User: The target is the bacterial glycine cleavage system H protein: MNIPADLRYTKDHEWVRLENGVATIGITDYAQGELGDIVFVEMDVAEGDEVEAEAAFGTVEAVKTVSELFAPLAGTVESINEDLEDAPETVNSAPYGDGWMIRITTDDDGSGLMSAEEYAHMIGADS

The starting binder is this nanobody: QVQLVESGGGVVQPGRSLRLSCAASGFTLPILISGWYRQAPGKQRELVASINSKTGRTNYADSVKGRFTISRDNSKNTMYLQMNSLKPEDTAVYYCAKFVRIARGETEGYWGQGTQVTVSS

Predicted starting complex, target first:
Amino acid sequence: MNIPADLRYTKDHEWVRLENGVATIGITDYAQGELGDIVFVEMDVAEGDEVEAEAAFGTVEAVKTVSELFAPLAGTVESINEDLEDAPETVNSAPYGDGWMIRITTDDDGSGLMSAEEYAHMIGADS
Amino acid sequence: QVQLVESGGGVVQPGRSLRLSCAASGFTLPILISGWYRQAPGKQRELVASINSKTGRTNYADSVKGRFTISRDNSKNTMYLQMNSLKPEDTAVYYCAKFVRIARGETEGYWGQGTQVTVSS
């Protein structure tokens, strides 16, 4: 199970990569494993929309389950990964890479989010 | 109490059509996604079609695009699957399901008992 040390995490199994005021957001390797094969990803937001922290921004449909996606931080949507419309399985194969979901512009530094160590502890990966 | 009841299955020849219905009752929490799933003998259950309750956006498995249509009538609490140009490969038990937000970040799926669709000459 992969939990990159340079990312921040949420209790809802989202990851955040912060670079120069832009947060790239997706779901963790743990989450994609728990969901199984992902068949649809739907974003409920568009470029330019304001999002609030902990607000739902989309859904993931897997073979037998559905999960909501929550914004880890407040900000303005910069871009949406439109490749997931045609290739949702990329979330399974590269959750931290090409499986990213949205990017937002934010002033938040992510200090209120979990570290990789805290997230690993929460999901029981450090025992 | 939550109930999902499928109807409209049967035995048909290839090329024919069927319309499945899923009557829902007892839902008091927000429904996120409703859909049709199927399971053929010896195979895993697969998504056929879904509809987002909030946006109305529909999604289809590649194997049924252009042949099947999901729809709903909210006044009757009923979801439909129109299945045209049926093929032997569509033979399966068809299930309706609804995925409900039971708490923030927690989703639960409710499933019907299924209706058999058999396409054979």
């Amino acid at each position: 199970m992969n939990i990159p040390a340079d990312l921040r995490y949420t209790k809802d199994h989202e990851w955040v990569r912060l670079e120069n005021g832009v947060a790239t957001i997706g779901i963790t390797d743990y989450a994609q494993g728990e969901l199984g094969d992902i068949v649809f990803v739907e974003m409920d937001v568009a470029e330019g929309d304001e999002v609030e922290a902990e607000a739902a921004f989309g859904t993931v449909e897997a073979v037998k389950t559905v999960s909501e996606l929550f914004a880890p931080l407040a900000g303005t949507v910069e871009s949406i990964n439109e490749d997931l419309e045609d290739a949702p399985e990329t979330v399974n194969s590269a959750p931290y890479g090409d499986g990213w979901m949205i990017r937002i512009t934010t002033d938040d530094d992510g200090s209120g989010l979990m570290s990789a160590e805290e997230y690993a502890h929460m999901i029981g990966a450090d025992s | 109490q939550v109930q999902l009841v499928e109807s409209g299955g049967g035995v048909v020849q290839p090329g024919r059509s069927l319309r499945l219905s899923c009557a829902a009752s007892g839902f008091t929490l927000p429904i996120l996604i409703s859909g049709w799933y199927r399971q053929a003998p010896g195979k895993q259950r697969e998504l056929v079609a879904s509809i987002n309750s909030k946006t109305g956006r529909t999604n289809y498995a590649d194997s049924v695009k252009g042949r099947f249509t999901i729809s709903r009538d909210n006044s009757k609490n009923t979801m439909y699957l129109q299945m045209n140009s049926l093929k032997p490969e569509d033979t399966a038990v068809y299930y309706c399901a609804k995925f409900v937000r039971i708490a923030r970040g927690e989703t639960e799926g409710y499933w019907g008992q299924g209706t058999q669709v058999t396409v054979s000459s």

Where do they meet?

Reply: The nanobody covers a largely acidic surface of strands and loops. CDR1 rests against target Glu61, Val66 and Glu68, and CDR2 against target Phe40, Glu42 and Glu61. CDR3 reaches from target Lys64 across to Phe70, Asp12 and Glu54. Numbering is sequential along each chain, with no antibody scheme. All structures and binding changes here are a prediction model's estimates, not measurements.

User: What does F99R do in CDR3?

Reply: It is predicted to weaken binding greatly. Binder Phe99 lies against target Lys64, Thr65 and Val66, whereas the arginine variant cannot be placed reliably. Trading an aromatic face for a positive charge beside that lysine probably suits the patch poorly. The starting design remains the incumbent, the best so far.

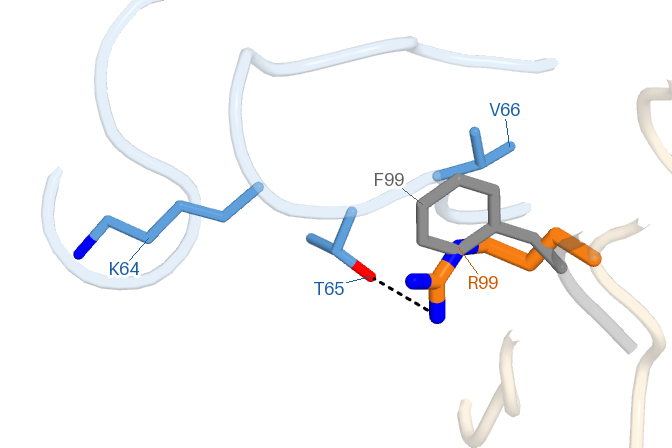
F99R beside target Lys64, Thr65 and Val66, with the old side chain gray, the new one orange and target residues blue. Throughout, dashed lines are the polar contacts of just the one model drawn; some don't hold up in repeat predictions, and the text doesn't count them.

User: And R101K, further along that loop?

Reply: Predicted binding is essentially unchanged. Binder Arg101 forms a salt bridge with target Glu68, and lysine keeps it while also leaning against the glutamate. Either positive side chain seems to serve, and the incumbent keeps arginine.

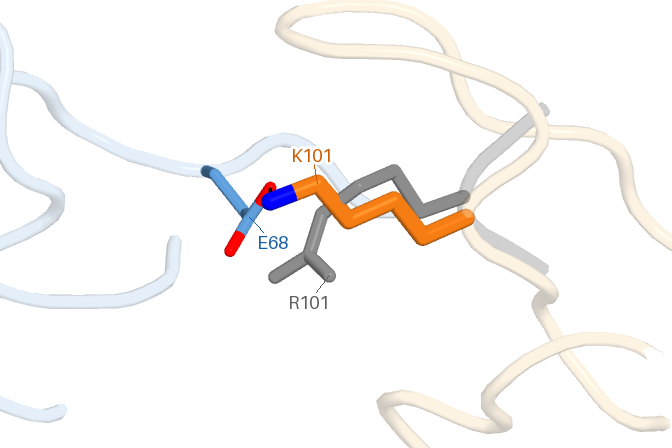
R101K beside target Glu68.

User: What about L32I/R104H?

Reply: This pair is predicted to boost binding. In CDR1, Ile32 touches target Glu68 as leucine did. In CDR3, Arg104 forms salt bridges with target Asp12 and Glu54 but sits near the positive Lys11. Histidine instead hydrogen-bonds to Asp12 and rests against Glu54 and Phe70, while binder Thr107 loses its hydrogen bond to the target Val66 backbone. Relief of charge repulsion may outweigh the lost bonds, though neither substitution is isolated. Both enter the incumbent.

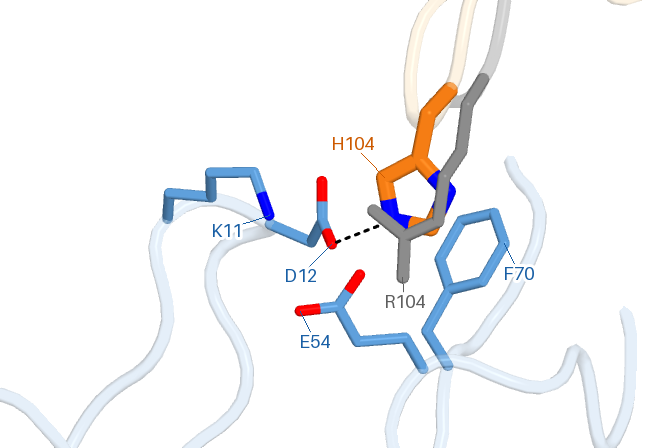
R104H among target Lys11, Asp12, Glu54 and Phe70.

User: How does S50Y/G105I fare?

Reply: It gives a large predicted loss. Ser50 in CDR2 hydrogen-bonds to target Glu61, and Gly105 in CDR3 only grazes target Asp12 and Phe70. The variant has no dependable modelled arrangement. Added bulk could crowd the interface, or the loop may need glycine's flexibility. Neither substitution is kept.

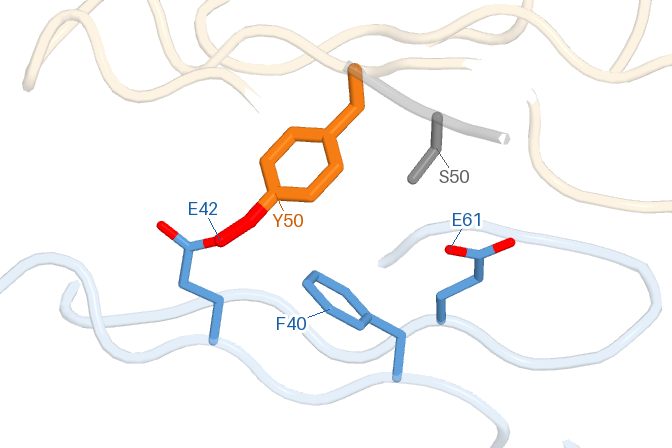
S50Y near target Phe40, Glu42 and Glu61.

User: What happens with H104R/T107N?

Reply: It is predicted to diminish binding, so the incumbent stands. Binder Arg104 regains salt bridges to target Asp12 and Glu54, along with its closeness to Lys11. Binder Asn107 trades threonine's contact with target Val66 for a hydrogen bond to the Glu68 backbone. Renewed repulsion or lost packing could be responsible.

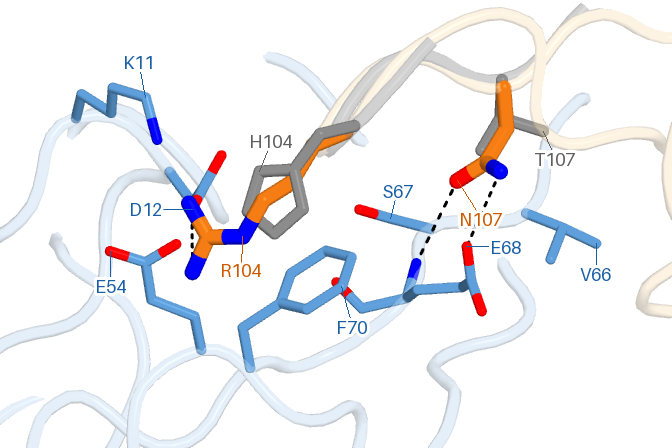
H104R/T107N with target Lys11, Asp12, Glu54, Val66, Glu68 and Phe70.

User: And I32Y/H104R?

Reply: The predicted loss is large, and the pair is dropped. Binder Tyr32 keeps the contact with target Glu68 and adds Val66, while binder Asn59 gains a hydrogen bond to target Glu61. Binder Arg104 again pairs with target Asp12 near Lys11. That recurring repulsion may contribute, but the contacts do not explain the size of the drop.

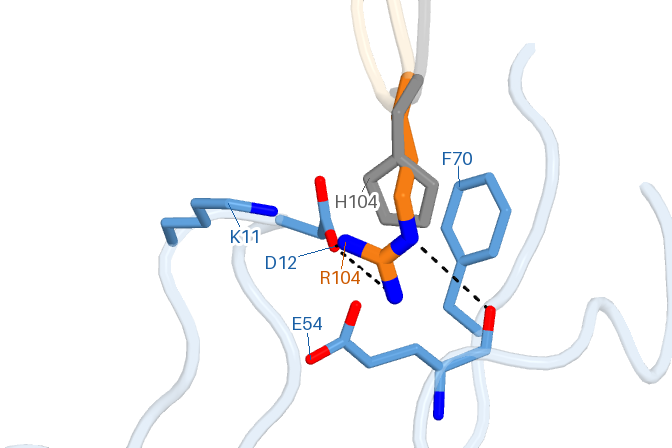
H104R among target Lys11, Asp12, Glu54 and Phe70.

User: What does T55Y/F99W do?

Reply: It is predicted to strengthen binding. In CDR2, Thr55's hydrogen bond to target Glu42 gives way to a tyrosine lying against target Asp44. Binder Trp99 covers target Lys64, Thr65 and Val66 as phenylalanine did, and binder Thr107 recovers its bond to the Val66 backbone. The broader ring may fit this stretch better, although either substitution could supply the gain. Both are carried forward.

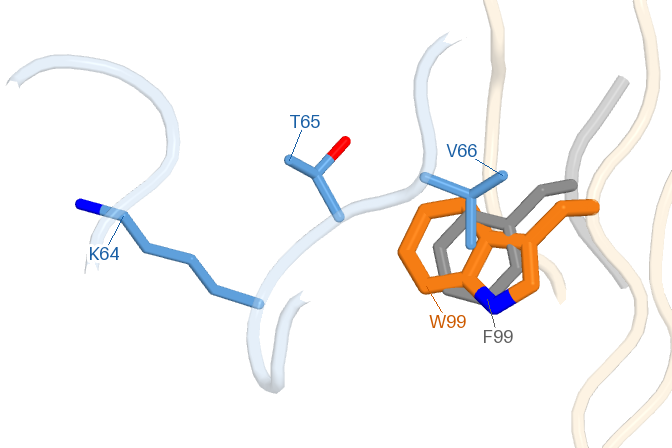
F99W against target Lys64, Thr65 and Val66.

User: How about N59R/H104F?

Reply: This variant is predicted to diminish binding sharply. In CDR2, Arg59 keeps asparagine's contact with target Phe40, adding a hydrogen bond to the Val41 backbone and a salt bridge to Glu85. Binder Phe104 touches target Glu54 and Phe70 but cannot make histidine's hydrogen bond to Asp12. Binder Arg57 also loses its bond to the target Met43 backbone. Those losses may outweigh the additions, and the incumbent stays.

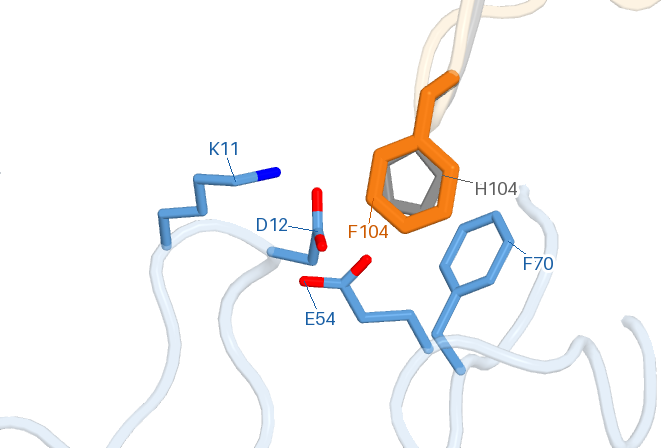
H104F among target Lys11, Asp12, Glu54 and Phe70.

User: What comes of W99K/T107I?

Reply: A large predicted loss, so neither is adopted. The variant removes the binder's ring from target Lys64 through Val66 and replaces the threonine bonded to the Val66 backbone. Its placement is too uncertain to read new contacts. As with F99R, a positive charge replacing the ring is a plausible cause, though isoleucine may share the blame.

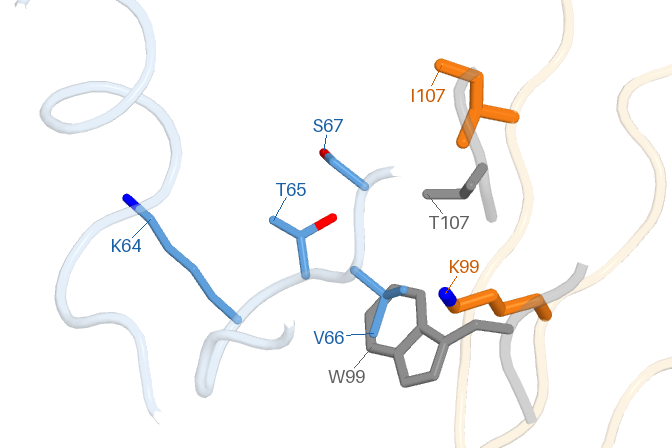
W99K/T107I laid onto the earlier design's pose, beside target Lys64, Thr65, Val66 and Ser67.

User: And W99L/H104W?

Reply: Binding is predicted to weaken severely, with no trustworthy arrangement of the complex. Leucine offers target Lys64 through Val66 less surface than tryptophan, while binder Trp104 may be too large for histidine's place by target Asp12 and Phe70. The effects cannot be separated, and the incumbent holds.

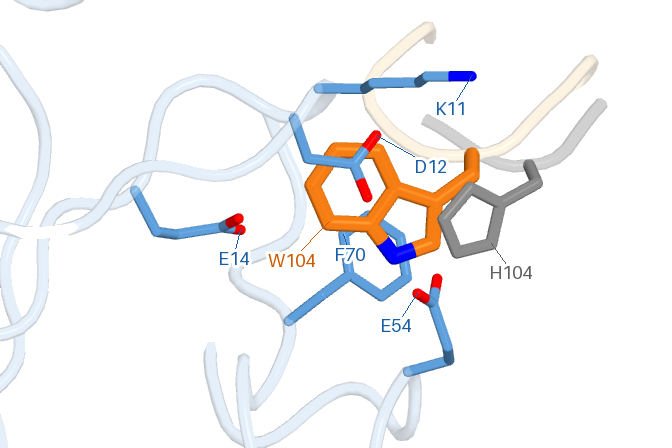
H104W laid onto the earlier design's pose, near target Lys11, Asp12, Glu14, Glu54 and Phe70.

User: What about N59D/W99F?

Reply: That is a predicted loss, and it is set aside. Binder Asp59 still touches target Phe40 but brings a negative charge near Glu42 and Glu61. Binder Phe99 retains target Thr65 and Val66 but here misses Lys64. Both repulsion and reduced coverage could matter.

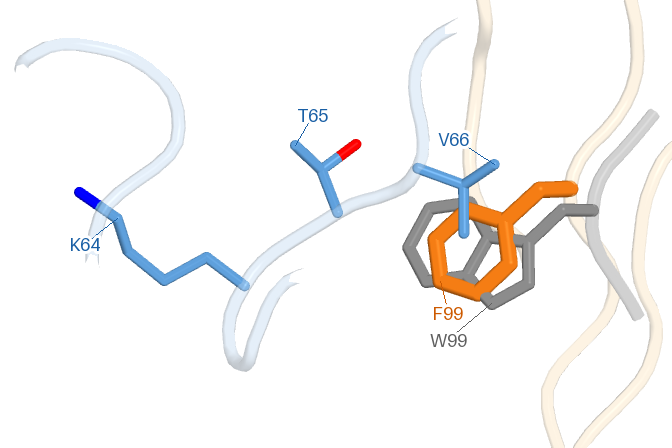
W99F against target Lys64, Thr65 and Val66.

User: How does S50R/G105K turn out?

Reply: It is predicted to weaken binding greatly, leaving the incumbent in place. Binder Arg50 replaces serine's hydrogen bond to target Glu61 with salt bridges to Glu42 and Glu61. Binder Lys105 bridges to target Asp12 and Glu54, where glycine makes little contact. However, binder Ile33 comes away from target Glu61 and Val66, and binder Leu47 from target Phe40. The long side chains may disrupt more packing than their charge pairs repay.

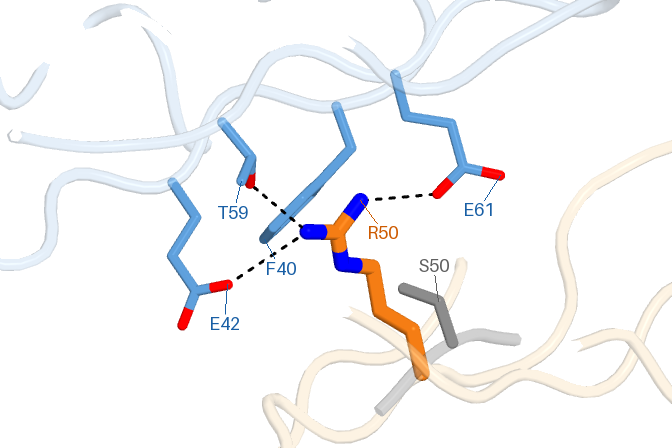
S50R among target Phe40, Glu42, Thr59 and Glu61.

User: What does N59K do?

Reply: It brings a predicted gain and joins the incumbent. Binder Lys59 keeps the contact with target Phe40 and adds salt bridges to Glu42 and Glu61, although binder Arg57 loses its bridge to target Asp44. Matching those glutamates likely explains the benefit. Placement of the charge may matter too, since arginine at this position reaches target Glu85 instead.

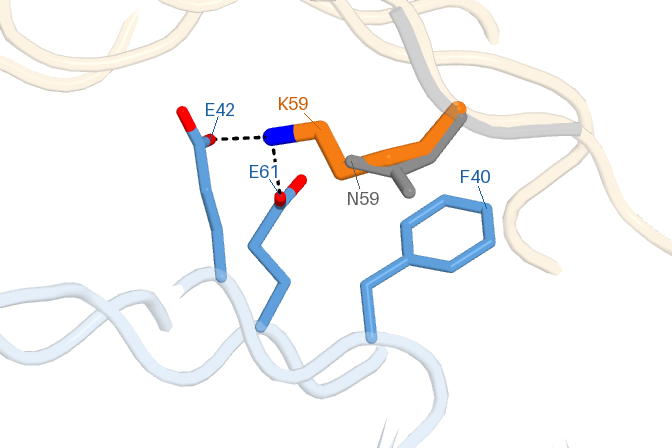
N59K among target Phe40, Glu42 and Glu61.

User: And I33Y/K59N?

Reply: The result is a large predicted loss, and neither substitution stays. In CDR1, Tyr33 keeps isoleucine's contacts with target Glu61 and Val66 and adds hydrogen bonds to Glu42 and Glu61. But binder Asn59 gives up lysine's salt bridges, binder Asn52 loses its hydrogen bond to target Glu42, and binder Ser50 leaves target Phe40. Removing the lysine probably accounts for part of the drop, and the bulky tyrosine may also displace its neighbors.

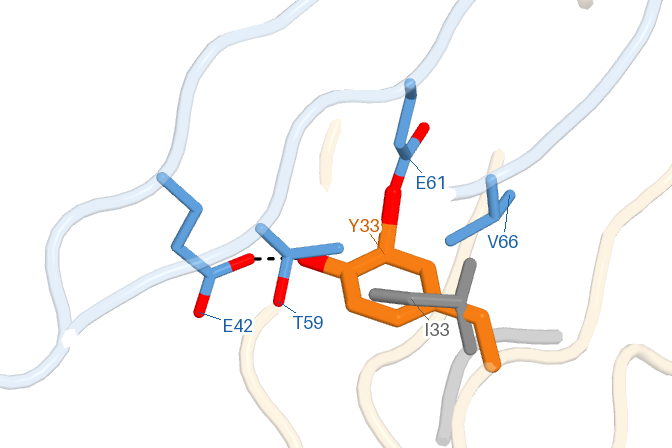
I33Y among target Glu42, Thr59, Glu61 and Val66.

User: What about W99F/R101K?

Reply: The pair is predicted to diminish binding and is not kept. Binder Lys101 preserves the salt bridge to target Glu68, while binder Phe99 again misses target Lys64. Binder Arg45 and Ser50 also lose touch with target Val63 and Phe40, respectively. Since R101K alone makes little difference in the starting design, the smaller ring is the likelier cause.

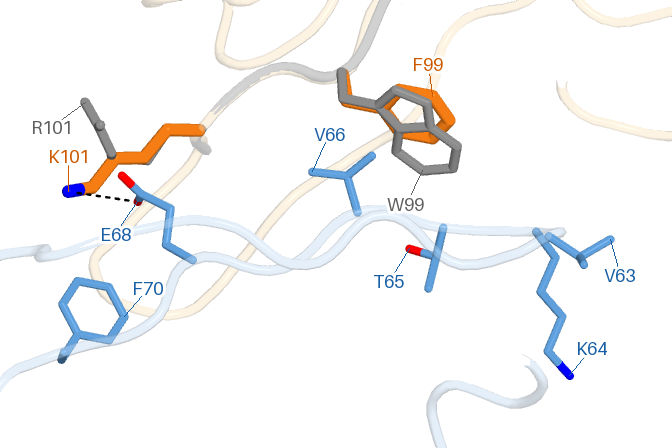
W99F/R101K with target Val63, Lys64, Thr65, Val66, Glu68 and Phe70.

User: Which design is best overall?

Reply: The incumbent carrying L32I/T55Y/N59K/F99W/R104H, a large predicted gain over the start, with a confidently modelled interface. Its sequence is: QVQLVESGGGVVQPGRSLRLSCAASGFTLPIIISGWYRQAPGKQRELVASINSKYGRTKYADSVKGRFTISRDNSKNTMYLQMNSLKPEDTAVYYCAKWVRIAHGETEGYWGQGTQVTVSS

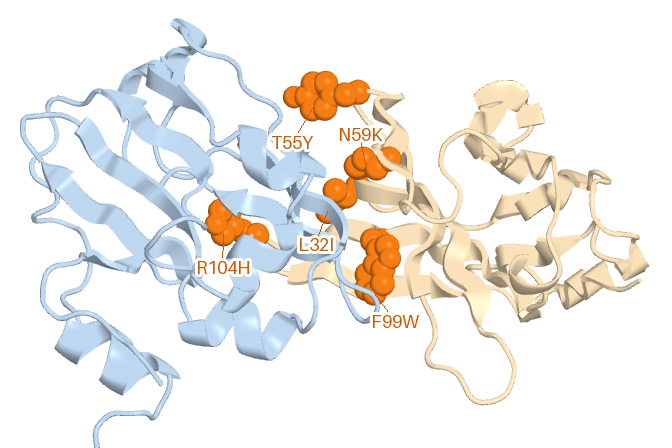
The whole final complex, with the target pale blue, the binder pale orange and side chains that differ from the start as orange spheres.

User: What does this target want from a binder?

Reply: The predictions favor a broad aromatic ring at binder position 99, preferably tryptophan, over target Lys64 through Val66. They also favor well-placed positive charges: lysine at binder 59 for target Glu42 and Glu61, and arginine or lysine at binder 101 for target Glu68. At binder 104 they lean toward histidine, which in the final design hydrogen-bonds to both target Lys11 and Asp12 and rests on Phe70. Binder Ile32 and Tyr55 fit, though their separate contributions are unknown.

The favored designs keep binder Ser50 and Gly105 small, Ile33 against target Glu61 and Val66, and Thr107 beside Val66, although that evidence comes from paired substitutions. The predictions argue against a positive charge at binder 99 or 104, each near a target lysine, and a negative one at binder 59. Even on this acidic surface, extra salt bridges appear not to help when they cost the surrounding packing.